# Shaping a minibinder against an RNase_PH domain-containing protein

The target is an RNase_PH domain-containing protein from Strongyloidea.

Target sequence: MNIVSEHGFRLDGRRPHQIRNITATLGTLPDADGSAFFEQGNTKVLCAVYGPFEGKKSRQLEDRCAINCFFRSFRYWPLTNLVCDIRLKGDGSHLAACVNAASIAMADAGIPMKGIVAAATCSIVEGQPVVDVNQREESDLLPRITLATLRGEDEVVLVELQNRVHVDHLPALMASAKDTCKGVHECICAAVINQIQSSPYLFR

Starting binder sequence: SFNIPVDRDTYINKLRFIQRPDDDGKNKFKLLIYFDDGTVVEVEGEGDADEPFSITFDADPDDDDTLTITFDR

Predicted structure:
Amino acid sequence: MNIVSEHGFRLDGRRPHQIRNITATLGTLPDADGSAFFEQGNTKVLCAVYGPFEGKKSRQLEDRCAINCFFRSFRYWPLTNLVCDIRLKGDGSHLAACVNAASIAMADAGIPMKGIVAAATCSIVEGQPVVDVNQREESDLLPRITLATLRGEDEVVLVELQNRVHVDHLPALMASAKDTCKGVHECICAAVINQIQSSPYLFR
Amino acid sequence: SFNIPVDRDTYINKLRFIQRPDDDGKNKFKLLIYFDDGTVVEVEGEGDADEPFSITFDADPDDDDTLTITFDR
């Protein structure tokens, strides 16, 4: 399968280094303590945050283990009574999209955080990194790394590797994932700033 | 930094990065590297809870049979 054509294009028309279009909206579920709707290409995530709650154990979805580890890095452990309800329509890079949506929803909730987290999933094909993979590009045979970074810096808060990768390709894959997270972070910050500027009473 | 011996046929099939604050306000971390031959290498470290750090991999296919892992602050 040729993910990148001889002319340097992916099946969806992107170059290897191009991320899909990102939109983010805060406060989409007013009944939640914080919420976000995150889109990246056709991958869509709605995240609602409730809490923190005193003394009660939250109901947890088992498919959220990586997100729970990520939350500990942000909000001075041991705040453990936070519930995240996540709805995902996936077209690849699912964990990254969920992390991005959760980060924005937590910011909307006013939860103390070290900063905005941005995540991305990248692959590598014959030595060529391919960023922000869609569902067709998520092959069982190709390596994928999901990386989350803090505040657009190189600080890493999540690393997950799927499928085998040759050690000589790991540096390029990691470097590409870090650069992609910077681009995602810029888009998320722009969406947050735009919403604050359109609602000046939030500054009061 | 940490140096791990590798060769031209070395593949990694899984990475796990674990960060947890401990009782003293330190941030402990582990990077588990799962090699295709079943070997698991664990790299551990400790830093202050709110200090940033990054992970860098370095491998030179031409000269050296070593994967270098650097944790920078």

Every structure and binding effect described here is a computed prediction, not a measurement.

## Binder strand 2 and the surrounding loops

The first candidate is L15->F + S54->V. Binder L15, on strand 2, rests against target V159 and L161, while binder S54, on strand 5, meets target D154. Provided both edits are present, the binder's hold on the target is predicted to loosen, so the starting design remains the parent sequence, the one on which new edits are made.

F15 keeps leucine's partners and also reaches target I145, E160 and L170. V54 stays against target D154, and binder N13 loses target R164. Touching more residues need not mean a better fit: the ring may crowd this site, though either edit could be responsible.

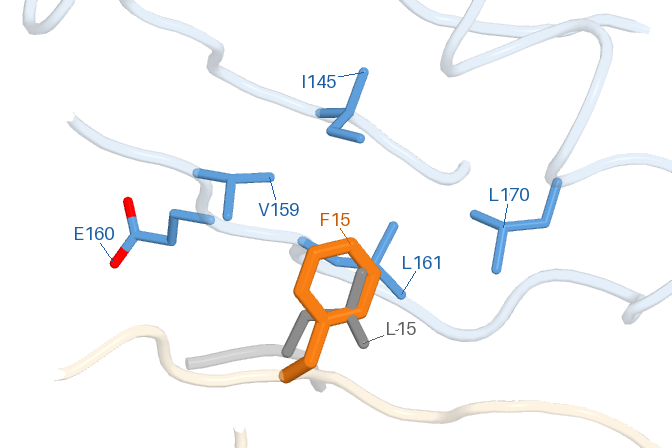
L15->F beside target I145, V159, E160, L161 and L170, with the old side chain gray, the new one orange and target residues blue. Throughout, dashed lines are the polar contacts of just the one model drawn; only those that persist from model to model count as bonds in the text.

Next comes Y11->D + Q19->L. Binder Y11 lies in a loop across target R164, V165 and H166, and binder Q19 hydrogen-bonds to target S73. When binding is modelled, the pair hurts it and is dropped. The binder cannot be placed reliably, so the new contacts are unknown. Losing either the broad aromatic surface or glutamine's hydrogen bonding could be the cause.

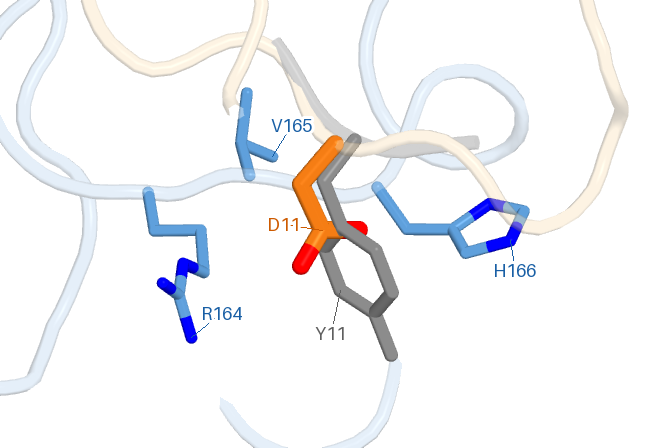
Y11->D with target R164, V165 and H166.

In R20->W + P52->K, the outgoing binder R20 sits near the like-charged target R72, and binder P52 touches target E155. With these edits, the binder is predicted to grip the target better, and this candidate becomes the parent sequence.

W20 finds no lasting partner. K52 touches target E155 and forms a salt bridge with target E153, although the positive target R151 is close. Binder N13 and Q19 gain hydrogen bonds to the backbone of target N163 and V156, respectively. Relief of repulsion at position 20 and attraction at position 52 are both plausible reasons.

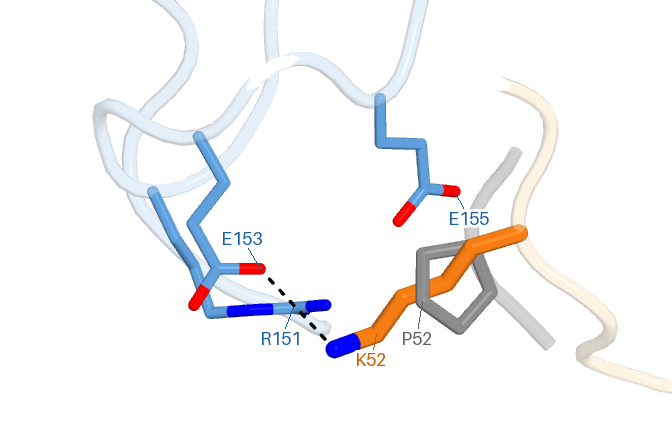
P52->K near target R151, E153 and E155.

I18->Y changes a strand 2 residue that has no stable contact with the target at this stage. When introduced into this binder, it has essentially no effect on predicted binding, and I18 stays. The tyrosine only grazes target S73 and V157, probably burying too little surface to matter.

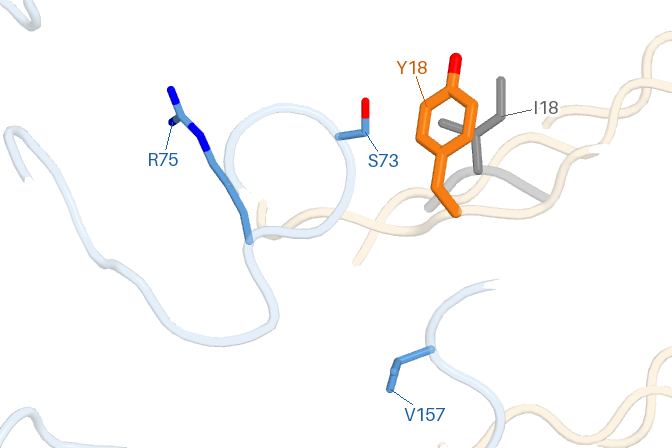
I18->Y with target S73, R75 and V157.

L15->K + P21->A alters strand 2 in two places. Binder L15 contacts target V159 and L161 and shares a backbone hydrogen bond with the latter, while binder P21 leans on target R75. For this binder, the pair is predicted to hinder binding severely, and it is discarded. No dependable arrangement of the complex emerges. Burying lysine's charge among hydrophobic side chains is a likely cost, though the alanine may contribute.

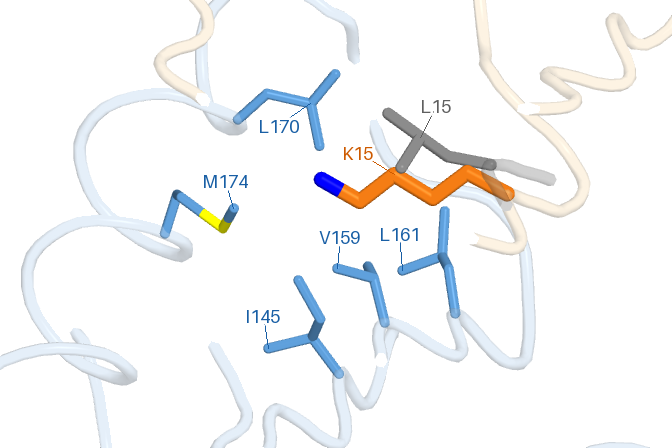
L15->K amid target I145, V159, L161, L170 and M174.

## Along the target from E155 to P171

The candidate I12->M + K14->R involves binder I12, which nestles against target L161 and V167 and pairs its backbone with target V165, and binder K14, which only brushes target L161. Assuming the binder acquires both edits, the complex is expected to be more stable, and both enter the parent sequence.

M12 preserves isoleucine's contacts and extends to target L170, while R14 remains peripheral. Binder Q19 gains backbone pairing with target V157, and the salt bridge of binder K52 moves to target E155, but binder N13 and F53 lose backbone hydrogen bonds. Flexible methionine may fill the hydrophobic patch more fully, although its effect is not isolated.

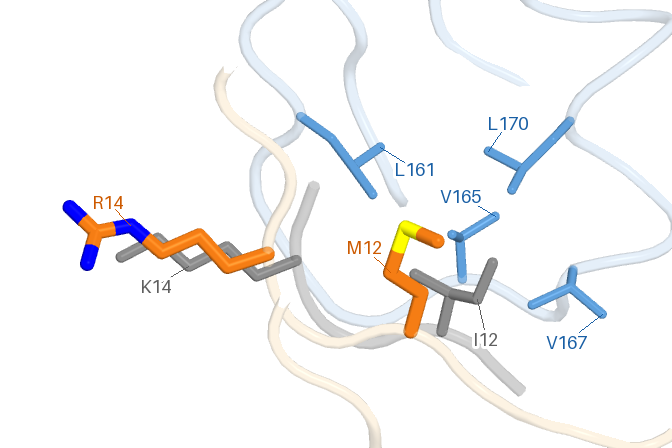
I12->M + K14->R with target L161, V165, V167 and L170.

L15->I + Q19->R replaces the binder leucine facing target V159 and L161, and the glutamine that hydrogen-bonds to the backbone of target V156 and V157. Provided these edits are present, the modelled hold loosens, so the parent sequence is unchanged.

I15 touches target L161 and L170 but leaves V159. R19 forms a salt bridge with target E155, yet it gives up target V157 and approaches the positive target K114. Binder K52 and R8 lose their salt bridges to target E155 and D168, respectively. The new charge pair may merely displace an existing one, and isoleucine's branching may suit the site less well.

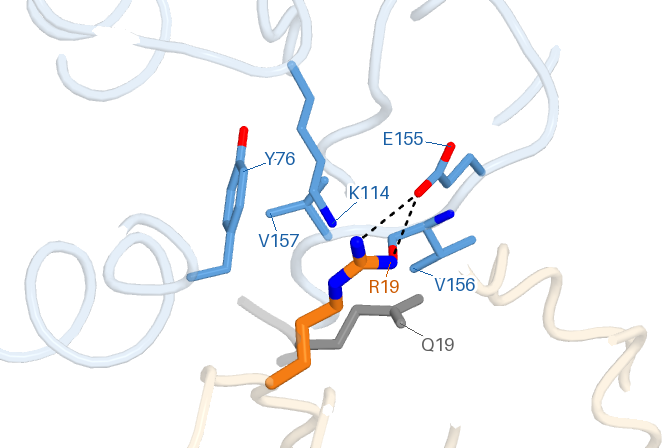
Q19->R near target K114, E155, V156 and V157.

L67->V shortens a side chain on binder strand 6 that touches target P171. In the computed evaluation, the edit helps binding, and it joins the parent sequence. V67 contacts target V167 as well as P171, and binder R8 gains a backbone hydrogen bond with target D168. The smaller residue probably lets the neighboring parts of the binder settle more snugly against this target helix.

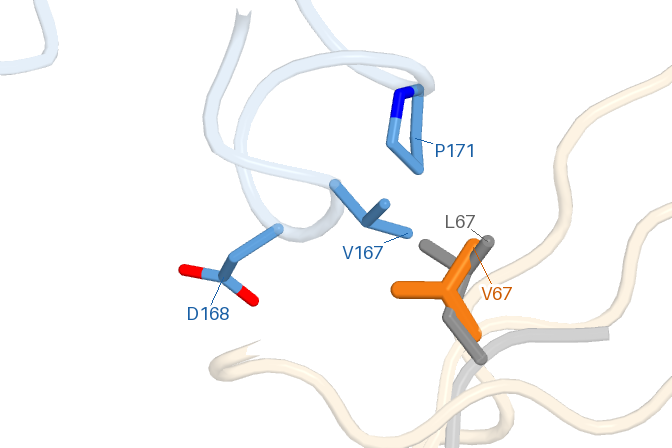
L67->V beside target V167, D168 and P171.

## Binder strand 2 and the loops at its ends

D24->N removes a charge from a binder loop residue with no persistent target partner. With this edit, the binder is predicted to grip about the same, and D24 is retained. N24 just skims target P78, which suggests that the position lies at the fringe of the interface.

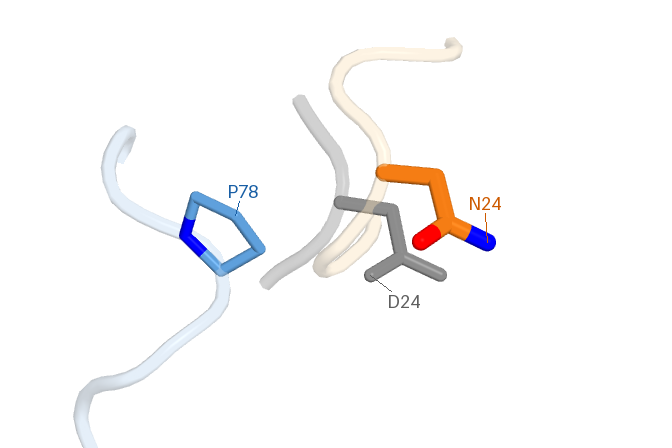
D24->N with target P78.

R14->P replaces a binder residue that makes only glancing contact with target L161. When introduced, it greatly impairs predicted binding and is rejected.

P14 touches target L161 just as lightly. Binder R8 loses its backbone bond to target D168, while binder K52 and I55 gain polar contacts, so the contacts alone do not explain so large a loss. Proline lacks an amide hydrogen and restricts backbone angles, and it may distort the strand right beside binder L15.

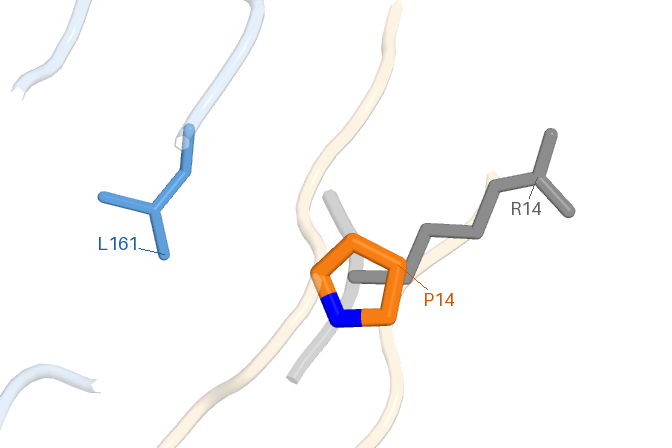
R14->P next to target L161.

L15->K + V67->F edits the binder leucine that meets target V159 and L161 and the valine that meets target V167 and P171. For this binder, the combination is expected to hinder binding badly, and neither edit is kept. The complex cannot be modelled with confidence. Phenylalanine may be too bulky where valine outperforms leucine, but both candidates carrying K15 fare very poorly, which casts suspicion on the buried charge.

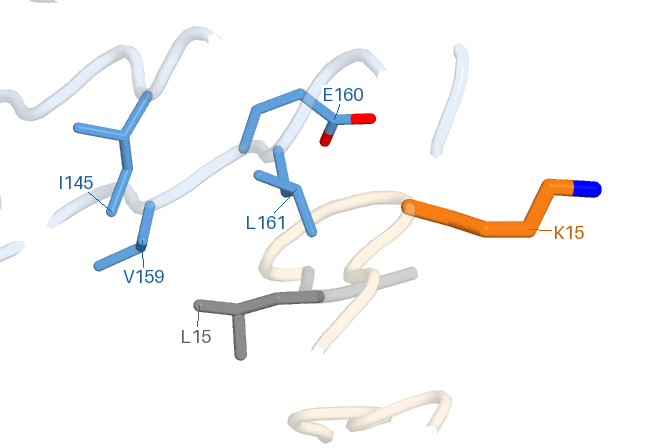
L15->K laid onto the earlier design's pose, with target I145, V159, E160 and L161.

Y11->E exchanges the binder ring spanning target R164, V165 and H166 for an acid. Assuming the binder acquires it, the complex is predicted to be about as stable as before, so Y11 remains. E11 forms a salt bridge with target R164 and both touches and hydrogen-bonds to target H166. These polar interactions seem to compensate for the lost ring. The shorter aspartate tried earlier may not reach as well, but it came with a second edit.

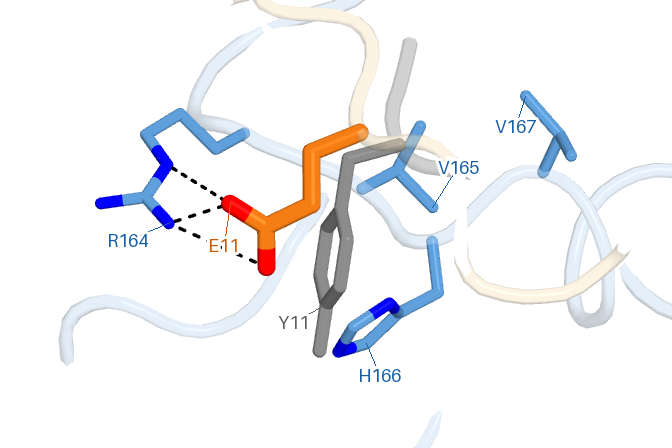
Y11->E beside target R164, V165, H166 and V167.

I18->R changes a binder residue that now rests on target L158. Provided this edit is present, the predicted hold stays about level, and the parent sequence stands. R18 lies against target F74 instead, and binder W20 picks up target R75 and Y76. This looks like an even exchange of peripheral contacts.

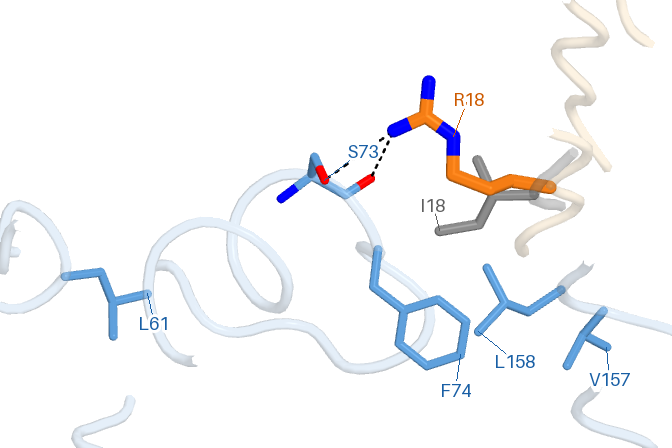
I18->R with target S73, F74, V157 and L158.

## The rim of the interface and the target helix

In E42->D + A49->V, binder E42 on strand 4 has no regular target contact, and binder A49, in a loop, scarcely reaches target K114. Modelling finds that the pair neither helps nor hurts binding, and it is not carried forward. D42 is still without a partner. V49 makes a backbone hydrogen bond to target K114, which may add little at so marginal a site.

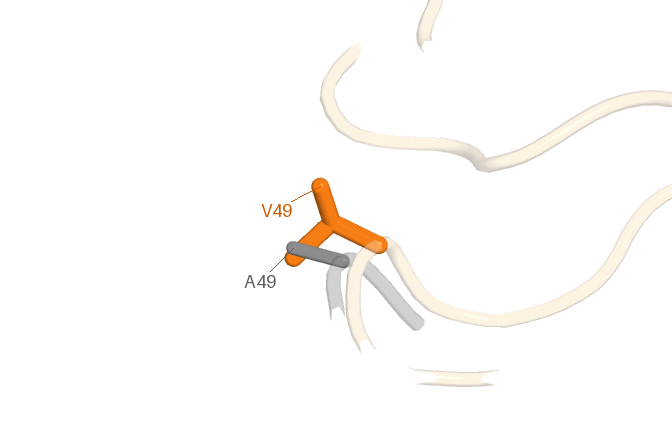
A49->V, with no target residue close enough to be drawn.

T10->G + R16->T trims two binder side chains. T10 touches target V167 and pairs with its backbone, while R16 forms a salt bridge with target E160. With both edits, the computed grip is about the same, and neither is adopted. G10 keeps the backbone bond, and T16 still touches target E160, now with a hydrogen bond. These surviving interactions may be enough to cover the loss.

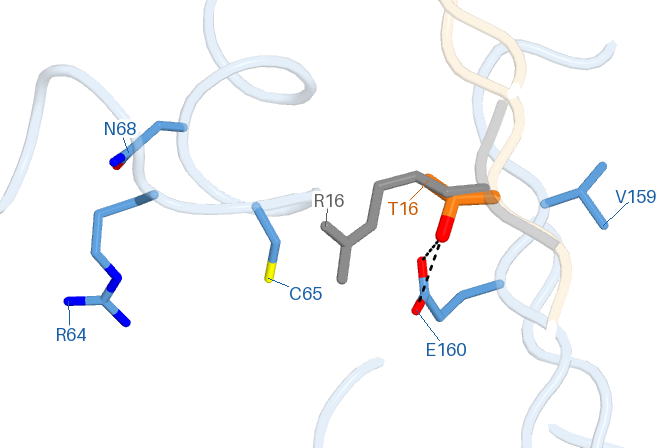
R16->T near target R64, C65, N68, V159 and E160.

F57->L replaces a ring on binder strand 5 that covers target L170, P171 and M174. When introduced into this binder, it impairs predicted binding, so F57 stays. L57 retains target L170 and M174 but misses P171. Binder V67 also loses target P171, and binder R8 loses its backbone bond to target D168. The larger ring probably helps seat this whole side of the binder on the helix.

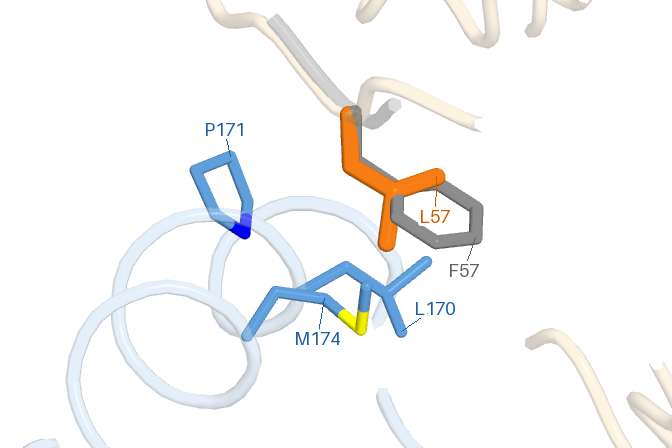
F57->L against target L170, P171 and M174.

N13->E + I18->R alters binder N13, which contacts target R164, and binder I18, which contacts target L158. For this binder, the pair is predicted to be binding-neutral and is left out. E13 only brushes target L161, N163 and R164, forming no salt bridge, and R18 grazes target V157 and L158. Simply placing opposite charges near each other apparently brings little.

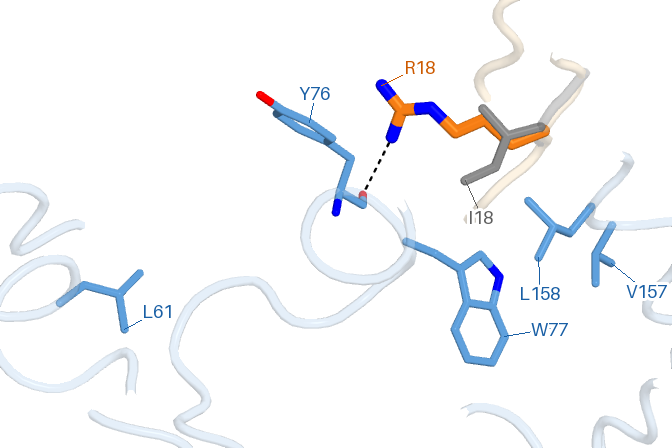
I18->R with target L61, Y76, W77, V157 and L158.

## The interface as a whole

The best design carries I12->M + K14->R + R20->W + P52->K + L67->V. It is predicted to bind far better than the starting design, and its interface is modelled with confidence.

Final binder sequence: SFNIPVDRDTYMNRLRFIQWPDDDGKNKFKLLIYFDDGTVVEVEGEGDADEKFSITFDADPDDDDTVTITFDR

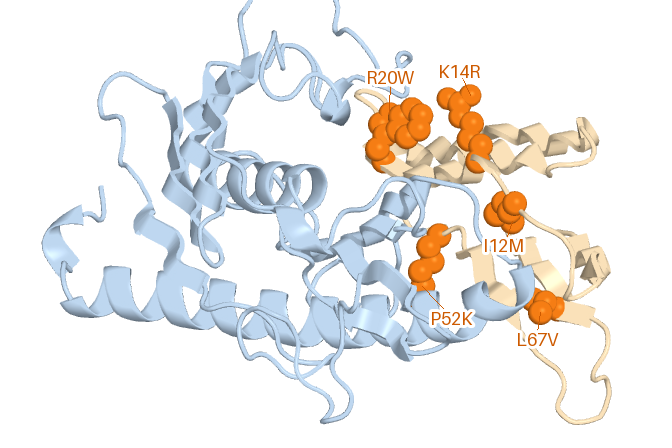
The whole final complex, with the target pale blue, the binder pale orange and side chains that differ from the start as orange spheres.

The predictions favor a binder that pairs its backbone with the target's and covers the adjoining hydrophobic surface. Binder L15, F17 and Q19 pair with target L161, V159 and V157, respectively, and binder M12, T10 and R8 continue the pairing at target V165, V167 and D168.

Side-chain size appears to matter in both directions. Against the target helix around P171, the models prefer phenylalanine to leucine at binder position 57, but valine to leucine at 67. They also favor leucine at 15, methionine at 12 and glutamine at 19, though that evidence comes from paired edits. So does the preference for an uncharged residue at 20 together with lysine at 52, near target E153 and E155. Binder position 11 accepts tyrosine or glutamate, and positions 10, 13, 16, 18, 24, 42 and 49 tolerate the changes tried without a predicted gain.

Above all, the predictions argue against proline at binder position 14, where it may disrupt the pairing strand, and against a charged residue such as lysine at 15, facing the hydrophobic target V159 and L161.